# An antibody Fv against a rosid chromo domain-containing protein

Target, a chromo domain-containing protein from rosids: MKDLSRDESKRAPITVVTAFDKDVEYILADRVIQKRGVPNYTEYLVKWKGLPDSEVSWERGDTLWQFTEHIQQYKDEDATMTS

Starting Fv, with heavy (HC) and light (LC) chains each numbered sequentially: VH: QVQLPESGPRLVKPSETLSLTCSVSGESGSIGSGTLTWIRQHPGKGLEWIGNIINGEKIKYSPSLKTRLTISIDTSKNQFYLRLNSATAADTAVYYCARWIPSSGRSDDDDFMKVVWGQGTTVTVSS VL: DIVMTQSPLSLPVTPGEPASISCRSSQSLYDEDFGNNLDWYLQKPGQSPQLLIYLAYNRASGVPDRFSGSGSGTYFTLKISRVEAEDVGVYYCMQKTNLLFTFGQGTKVEIK

In silico complex, binder last:
Amino acid sequence: MKDLSRDESKRAPITVVTAFDKDVEYILADRVIQKRGVPNYTEYLVKWKGLPDSEVSWERGDTLWQFTEHIQQYKDEDATMTS
Amino acid sequence: QVQLPESGPRLVKPSETLSLTCSVSGESGSIGSGTLTWIRQHPGKGLEWIGNIINGEKIKYSPSLKTRLTISIDTSKNQFYLRLNSATAADTAVYYCARWIPSSGRSDDDDFMKVVWGQGTTVTVSS
Amino acid sequence: DIVMTQSPLSLPVTPGEPASISCRSSQSLYDEDFGNNLDWYLQKPGQSPQLLIYLAYNRASGVPDRFSGSGSGTYFTLKISRVEAEDVGVYYCMQKTNLLFTFGQGTKVEIK
């Protein structure tokens, strides 16, 4: 195997924080999950800051508690489009 | 690991401004994401929320302190600030900063709430 | 303004026995997206607070399974199934509706 250049191995790995530092850019869509024997819940399709469109993901609403304003903006825009 | 030391003058004279700095270090990433919080604890009393900066942009203040309170952030220095004008003896407390780290990723990990607290700094308002 | 009221304010316990702390809010903490906006914290003597339970029911990482949360709406309970000496300290509920936080008064748990 080659040993190209690995001088940043002495620094704190950036990857350790990225899983905990994902930030919402905007909400694209919502869906209600209906399963037998489980109360209905809402999921939101999230575009993440700094990640490409291929990395959008459906997230449970409860995991987005710090992104209340992004959810509210989406709901406001969705309501004006349907009305 | 993530650390949030609070710093600033430990003695403040009445009517002056109480100013504190929270310095965020370690593996928490940019402080421009997540929720940064000031909380205080009066001698022998419980915790009292002061205010939040949410995702580096939206600020929420405790209604009881709002008229005297300014909270701000400097993401280039990873610092979070508290200014409380017109200090009185009633502002004597231990002041904590805390950060709710964003955890809304696509992980199957059911721990999507992580918070780190500073060690606290005592501020005395006295003549 | 949401008022949080804890009961009891002082709770002497014997190790190995259960303990229960209640928290009542002046308004419902239920949100259709987030669930119940109620967290529990423990402040051990001389330490900063630490998260125990978030969104009423979820144990934070590293919290033993003897801790559990229940309740909904305006009434919530923290239970310790078998108290250990290291569980002493002051327990706080905190509501976080709309990212405006309010703590309860605290419940001091101590070994008698």

All structures and effects on binding here are computed predictions, not measurements.

## The HC loops and their LC neighbours

HC S30K/S104Y on the target: a predicted wash. HC Ser104 rests against target Trp48, and the larger tyrosine also reaches Phe20 and Phe67. HC Gly105 gains a backbone hydrogen bond to target Glu59, while HC residue 30 only grazes Asp21 either way. Packing is lost between HC Pro102 and target Asp21 and between HC Phe112 and target Trp65, perhaps cancelling the gains. The starting design remains the parent.

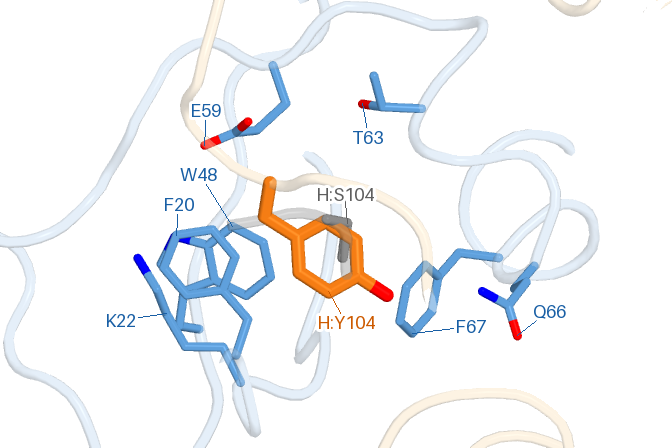
HC S104Y, with the old side chain gray, the new one orange, and target residues including Phe20, Trp48 and Phe67 blue. Here and below, any dashes link polar atoms that lie close in one sampled model; the description keeps to bonds found in a majority of the models.

Binding after HC G29E/G34R/S103Q/F112Y is predicted to be weaker. In the parent, the HC Gly29 backbone hydrogen-bonds to target Asp21, and HC Phe112 lies against target Asp62, Thr63 and Trp65. Glutamate near Asp21 could be repelled, but the variant has no reliable pose in which to check this.

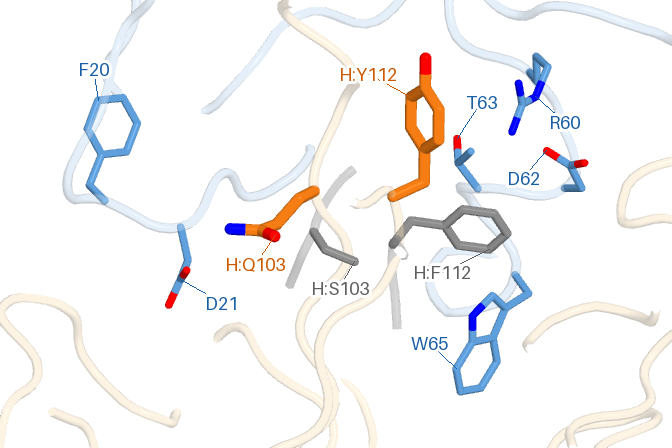
HC F112Y/S103Q, shown with target Phe20, Asp21, Asp62, Thr63 and Trp65.

Relative to the parent, HC G34E/M113V with LC D33Y/L55N is predicted to bind worse. LC Asp33 in CDR-L1 hydrogen-bonds to target Tyr44 and forms a salt bridge with Lys75, which tyrosine cannot keep. Valine also shortens HC Met113, which leans on target Trp65. Either loss could matter, though the new geometry is uncertain.

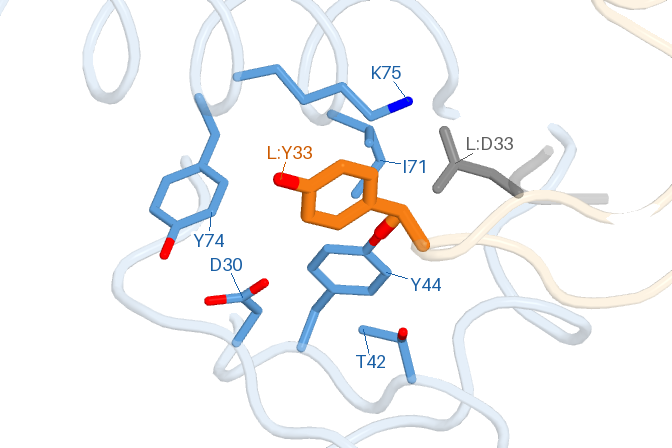
LC D33Y, shown with target Tyr44, Ile71 and Lys75.

After HC I101L/M113E, the binder is expected to hold the target more loosely than the parent does. HC Ile101 bonds to target Gln66 through its backbone, which leucine could also do. Glutamate in place of the methionine on target Trp65 is the likelier problem, since burying a charge is costly, but the model settles on no clear pose.

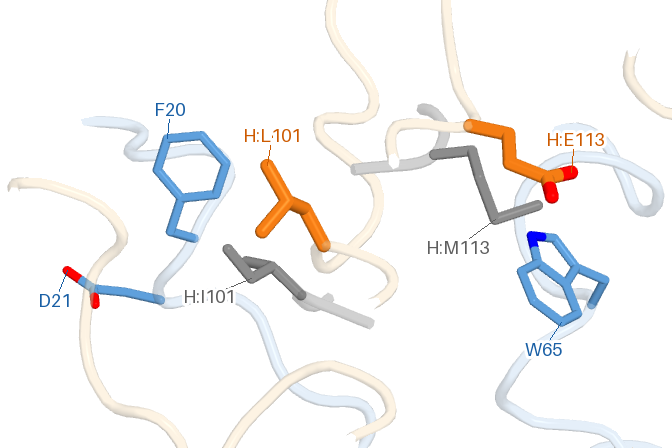
HC I101L/M113E, shown with target Phe20, Asp21 and Trp65.

Predicted binding, given HC S28G/S33G/G105L with LC L99Y, drops. The three HC residues only brush the target in the parent, whereas LC Leu99 sits against target Trp65 and Gln66. Tyrosine may crowd that site, and added glycines may loosen CDR-H1; no dependable structure distinguishes these possibilities.

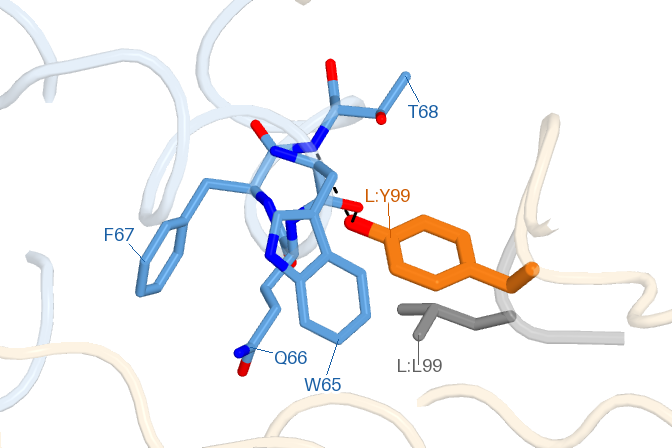
LC L99Y, shown with target Trp65, Gln66, Phe67 and Thr68.

The variant combining HC S28G/W100Y/G105R with LC L99G is modelled as a worse binder than the parent. HC Trp100 and LC Leu99 both contact target Trp65, and both become smaller, the leucine losing its whole side chain. That could weaken the hydrophobic packing. With the placement uncertain, the arginine at HC 105 cannot be judged separately.

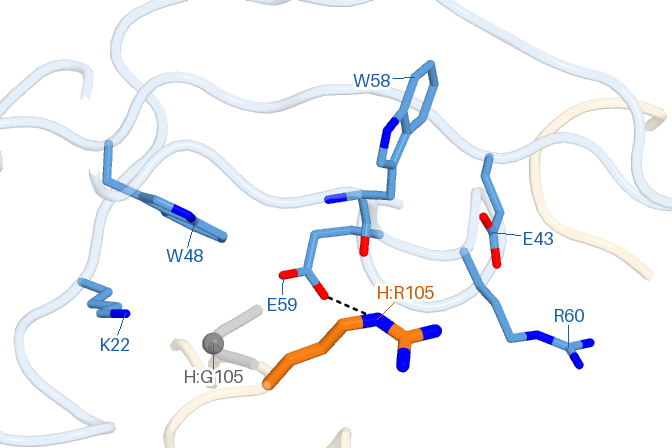
HC G105R, shown with target Lys22, Trp48 and Glu59.

HC E27W/I101N/M113R/K114W on the target: a predicted impairment. The tryptophans replace residues with no steady target contact, while HC Met113, beside target Trp65, again becomes charged. Variants with either charge there have now fared worse, hinting at a nonpolar preference, although neither isolates the substitution or yields a trustworthy pose.

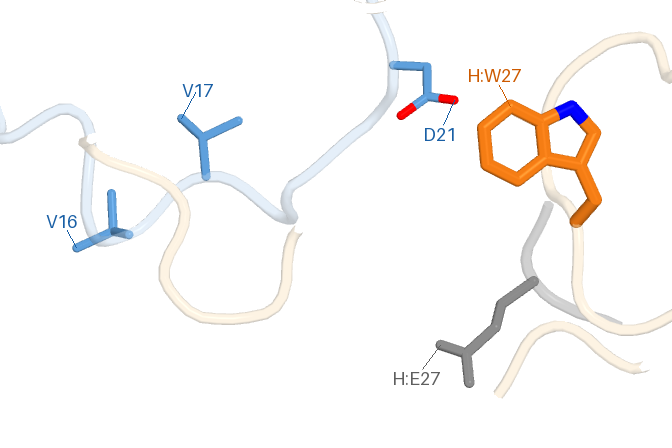
HC E27W, shown with target Val16, Val17 and Asp21.

## CDR-H3 and the surrounding loops

Binding after HC I101L/S103G/G105R with LC G35S is predicted to be much stronger. HC Gly105 made only glancing contacts, but Arg105 lies against target Phe20, Lys22 and Trp48, hydrogen-bonds to the Ala19 backbone, and pairs backbone to backbone with Phe20. Arginine's long chain and flat, charged tip suit such aromatic surroundings. HC Gly103 forms a main-chain hydrogen bond with target Lys22, where serine only grazed Phe20; glycine's flexibility may allow this approach.

HC Leu101 keeps the backbone bond to target Gln66, and LC residue 35 still makes no steady contact. As the pose shifts, HC Phe112 gains a backbone bond to target Trp65 and LC Phe101 settles against that tryptophan, while HC Arg99 loses its salt bridge to target Asp21. HC I101L and G105R each appeared in a variant predicted to be weaker, so context seems to matter. All four substitutions carry forward as the new parent.

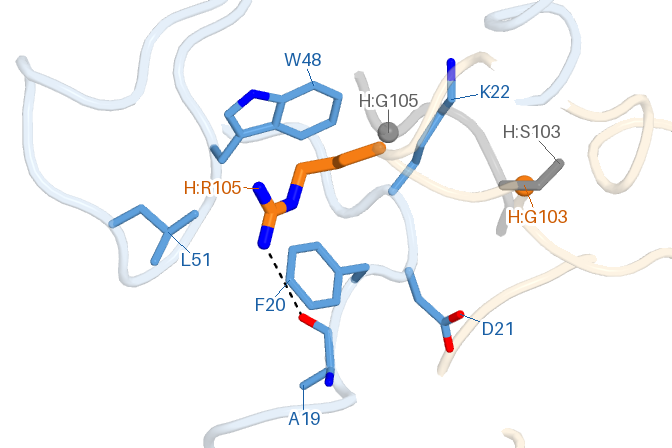
HC G105R/S103G, shown with target Ala19, Phe20, Lys22 and Trp48.

Relative to this parent, HC W100K/P102D/F112L with LC F101W is predicted to bind far worse. Three aromatic residues around target Trp65 change at once, and HC Pro102, which rests on target Asp21, becomes an acid itself. Disrupted packing and charge repulsion are both plausible, but the complex cannot be modelled with confidence.

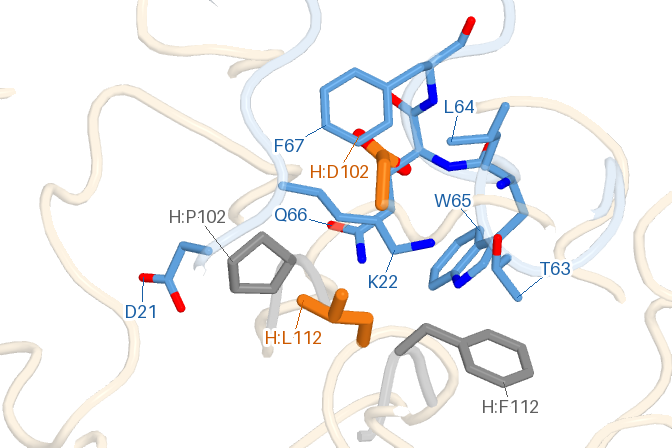
HC F112L/P102D laid onto the parent's pose, with target Asp21, Thr63 and Trp65.

After HC W100S/G103R, the binder is expected to hold on far more loosely than the parent. Serine removes the indole that HC Trp100 sets against target Trp65, and arginine may hinder the backbone approach of HC Gly103 to target Lys22. No reliable pose shows which matters more.

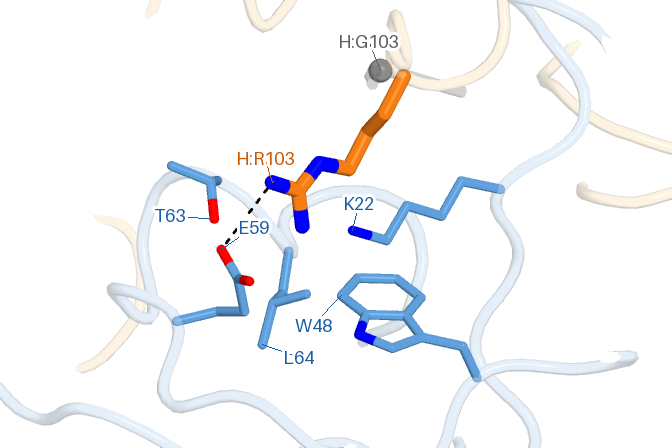
HC G103R, shown with target Lys22, Trp48 and Glu59.

Computed binding, given HC R106I with LC K96I, drops sharply. In the parent, HC Arg106 lies against target Phe20 and LC Lys96 against target Trp65. Both place a long cationic side chain beside an aromatic ring, an arrangement that short, branched isoleucine may not reproduce. The variant's own contacts remain unresolved.

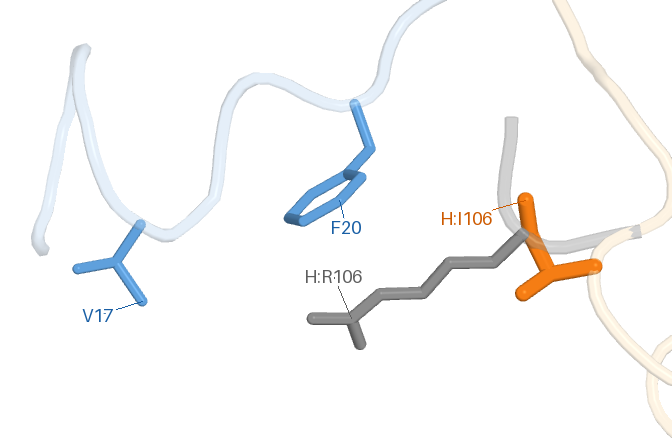
HC R106I laid onto the parent's pose, with target Val17 and Phe20.

The HC E57P/R105Q variant is predicted to be a far worse binder than the parent. Proline removes the CDR-H2 carboxylate that pairs with target Lys49 and restricts the backbone. Glutamine can still hydrogen-bond but lacks arginine's reach and charge beside target Phe20 and Trp48. These are inferences from the parent, as the variant finds no convincing placement.

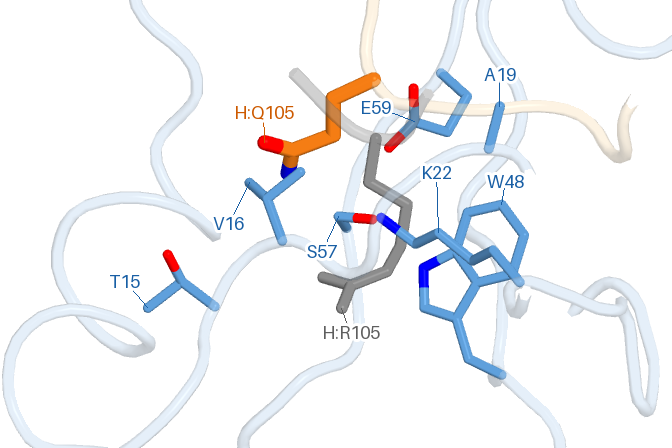
HC R105Q, shown with target Ala19, Lys22 and Trp48.

HC G34D/R105Y on the target: a predicted impairment, and a large one. Tyrosine offers a ring to target Phe20 and Trp48 but may miss arginine's hydrogen bond to the Ala19 backbone. Aspartate adds bulk and charge where HC Gly34 skims target Gln66. The pose is uncertain, and either substitution could be responsible.

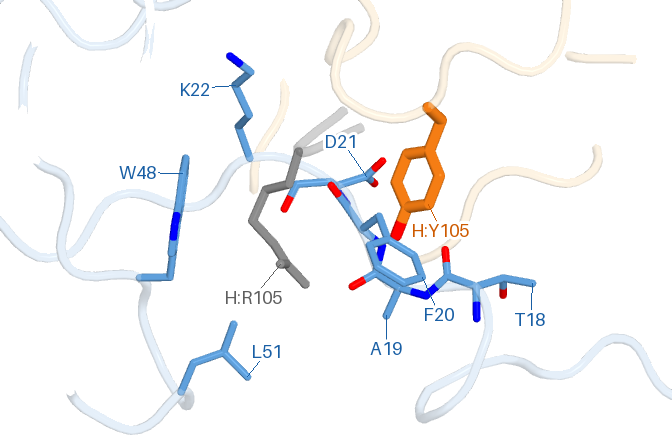
HC R105Y laid onto the parent's pose, with target Ala19, Phe20, Lys22 and Trp48.

Binding after HC G103T/R105T/R106Y with LC F101Y is computed to be much weaker. Branched threonines replace both HC residues that pair with the target backbone at Phe20 and Lys22, possibly reshaping the loop. The tyrosines alter side chains resting on target Phe20 and Trp65. No well-defined complex emerges to separate these effects.

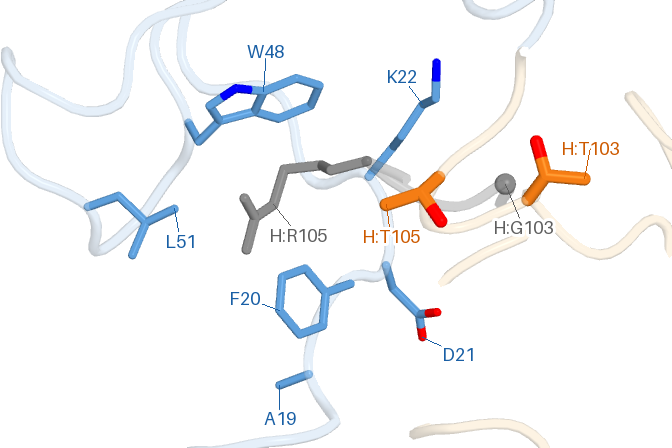
HC R105T/G103T laid onto the parent's pose, with target Phe20, Lys22 and Trp48.

## CDR-L1, CDR-H3 and CDR-H1

Relative to the parent, HC P102V/R106W with LC D33N/F34H is expected to bind far worse. Asparagine gives up the charge that LC Asp33 offers target Lys75. Histidine is smaller and more polar than LC Phe34, which covers target Gly61, Leu64, Trp65, Thr68 and Ile71. HC packing against target Asp21 and Phe20 may also suffer, though the pose is too uncertain to tell.

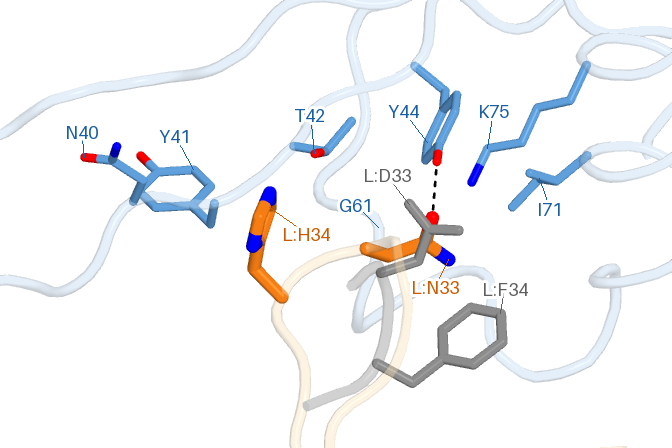
LC D33N/F34H, shown with target Tyr44, Gly61, Ile71 and Lys75.

After HC L101T/P102S/R105M with LC D33Y, the modelled grip is far looser than the parent's. In a shifted pose, HC Met105 touches target Val17 in place of arginine's network around Phe20, and HC Gly103 loses its bond to Lys22. HC Thr101 gives up the backbone bond to target Gln66, although HC Ser102 now bonds to that residue. LC Tyr33 trades links to target Tyr44 and Asp62 and the Lys75 salt bridge for packing along Thr68, Ile71 and Lys75 and a hydrogen bond to Gln72. CDR-H2 also loses contacts with target Lys49 and Phe67. The new interactions apparently do not repay these losses.

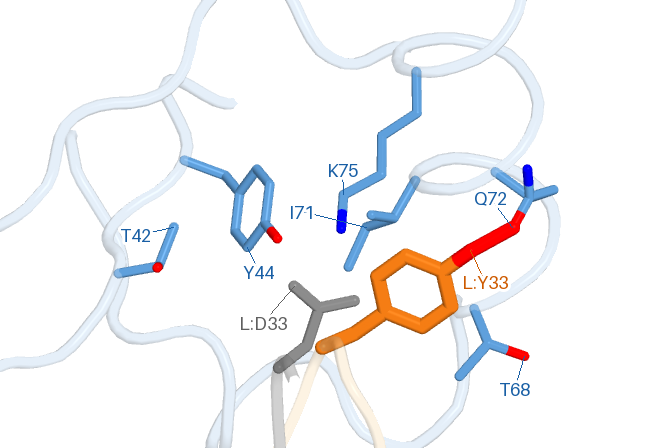
LC D33Y, shown with target Tyr44, Thr68, Ile71, Gln72 and Lys75.

Predicted binding, given HC S104D with LC F34L, falls steeply. LC Leu34 touches target Asp62, Trp65 and Thr68 but no longer reaches Gly61, Leu64 or Ile71. HC residue 104 makes only marginal contact before and after. The pose moves, breaking the bond from HC Gly103 to target Lys22, separating LC Phe101 from target Trp65, and bringing HC Glu57 near the like-charged target Asp23. The cost may therefore be spread across the interface.

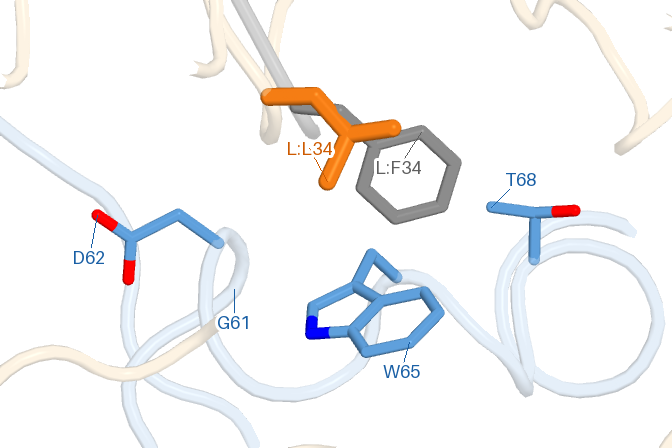
LC F34L, with the parent laid onto the variant's pose, beside target Gly61, Asp62, Trp65 and Thr68.

The HC G29S/S33T variant is predicted to be a better binder than the parent. HC Ser33 in CDR-H1 only brushed target Asp21, whereas Thr33 hydrogen-bonds to it and packs against both Asp21 and Asp23. Threonine keeps the hydroxyl and adds a methyl group that may help orient it. LC Phe34 also gains contact with target Asp62. HC residue 29 has no steady contact either way, so threonine is the likelier contributor, though it is not tested alone. Both substitutions are kept.

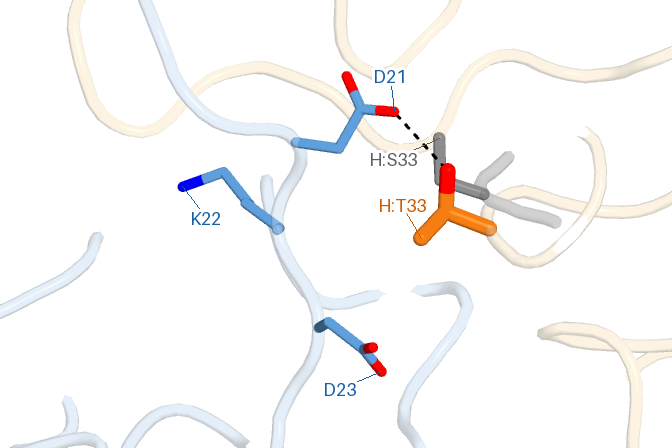
HC S33T, shown with target Asp21, Lys22 and Asp23.

## The whole interface

The best design carries HC G29S/S33T/I101L/S103G/G105R and LC G35S. Its interface is confidently modelled, and it is predicted to bind far better than the start.

Final sequence: VH: QVQLPESGPRLVKPSETLSLTCSVSGESSSIGTGTLTWIRQHPGKGLEWIGNIINGEKIKYSPSLKTRLTISIDTSKNQFYLRLNSATAADTAVYYCARWLPGSRRSDDDDFMKVVWGQGTTVTVSS VL: DIVMTQSPLSLPVTPGEPASISCRSSQSLYDEDFSNNLDWYLQKPGQSPQLLIYLAYNRASGVPDRFSGSGSGTYFTLKISRVEAEDVGVYYCMQKTNLLFTFGQGTKVEIK

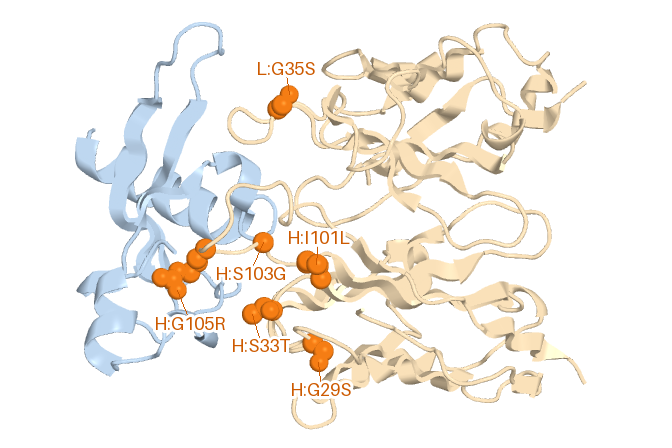
The final complex, with the target pale blue, the binder pale orange, and side chains that differ from the start as orange spheres.

The predictions favor a binder that surrounds target Trp65 with aromatic and long aliphatic side chains: HC Trp100, Phe112 and Met113, and LC Phe34, Lys96, Leu99 and Phe101. Next to it, target Gln66 takes hydrogen bonds from HC Thr35 and the HC Leu101 backbone.

Along the target loop from Phe20 to Asp23, they favor glycine at HC 103 together with arginine at HC 105. Both pair with the target backbone, and the arginine extends over target Trp48 and Leu51. A small hydroxyl-bearing residue, threonine at HC 33, suits target Asp21. Complementary charges complete the site: LC Glu32 and Asp33 meet target Lys75, HC Glu57 meets target Lys49, and HC Lys58 and Lys60 meet target Glu69.

The predictions disfavor shrinking or charging the hydrophobic residues around target Trp65, neutralizing LC Asp33, enlarging HC Gly34 or Gly103, and replacing HC Arg105 or Arg106. Every variant changes several residues, so these preferences are better supported as combinations than as rules for single positions.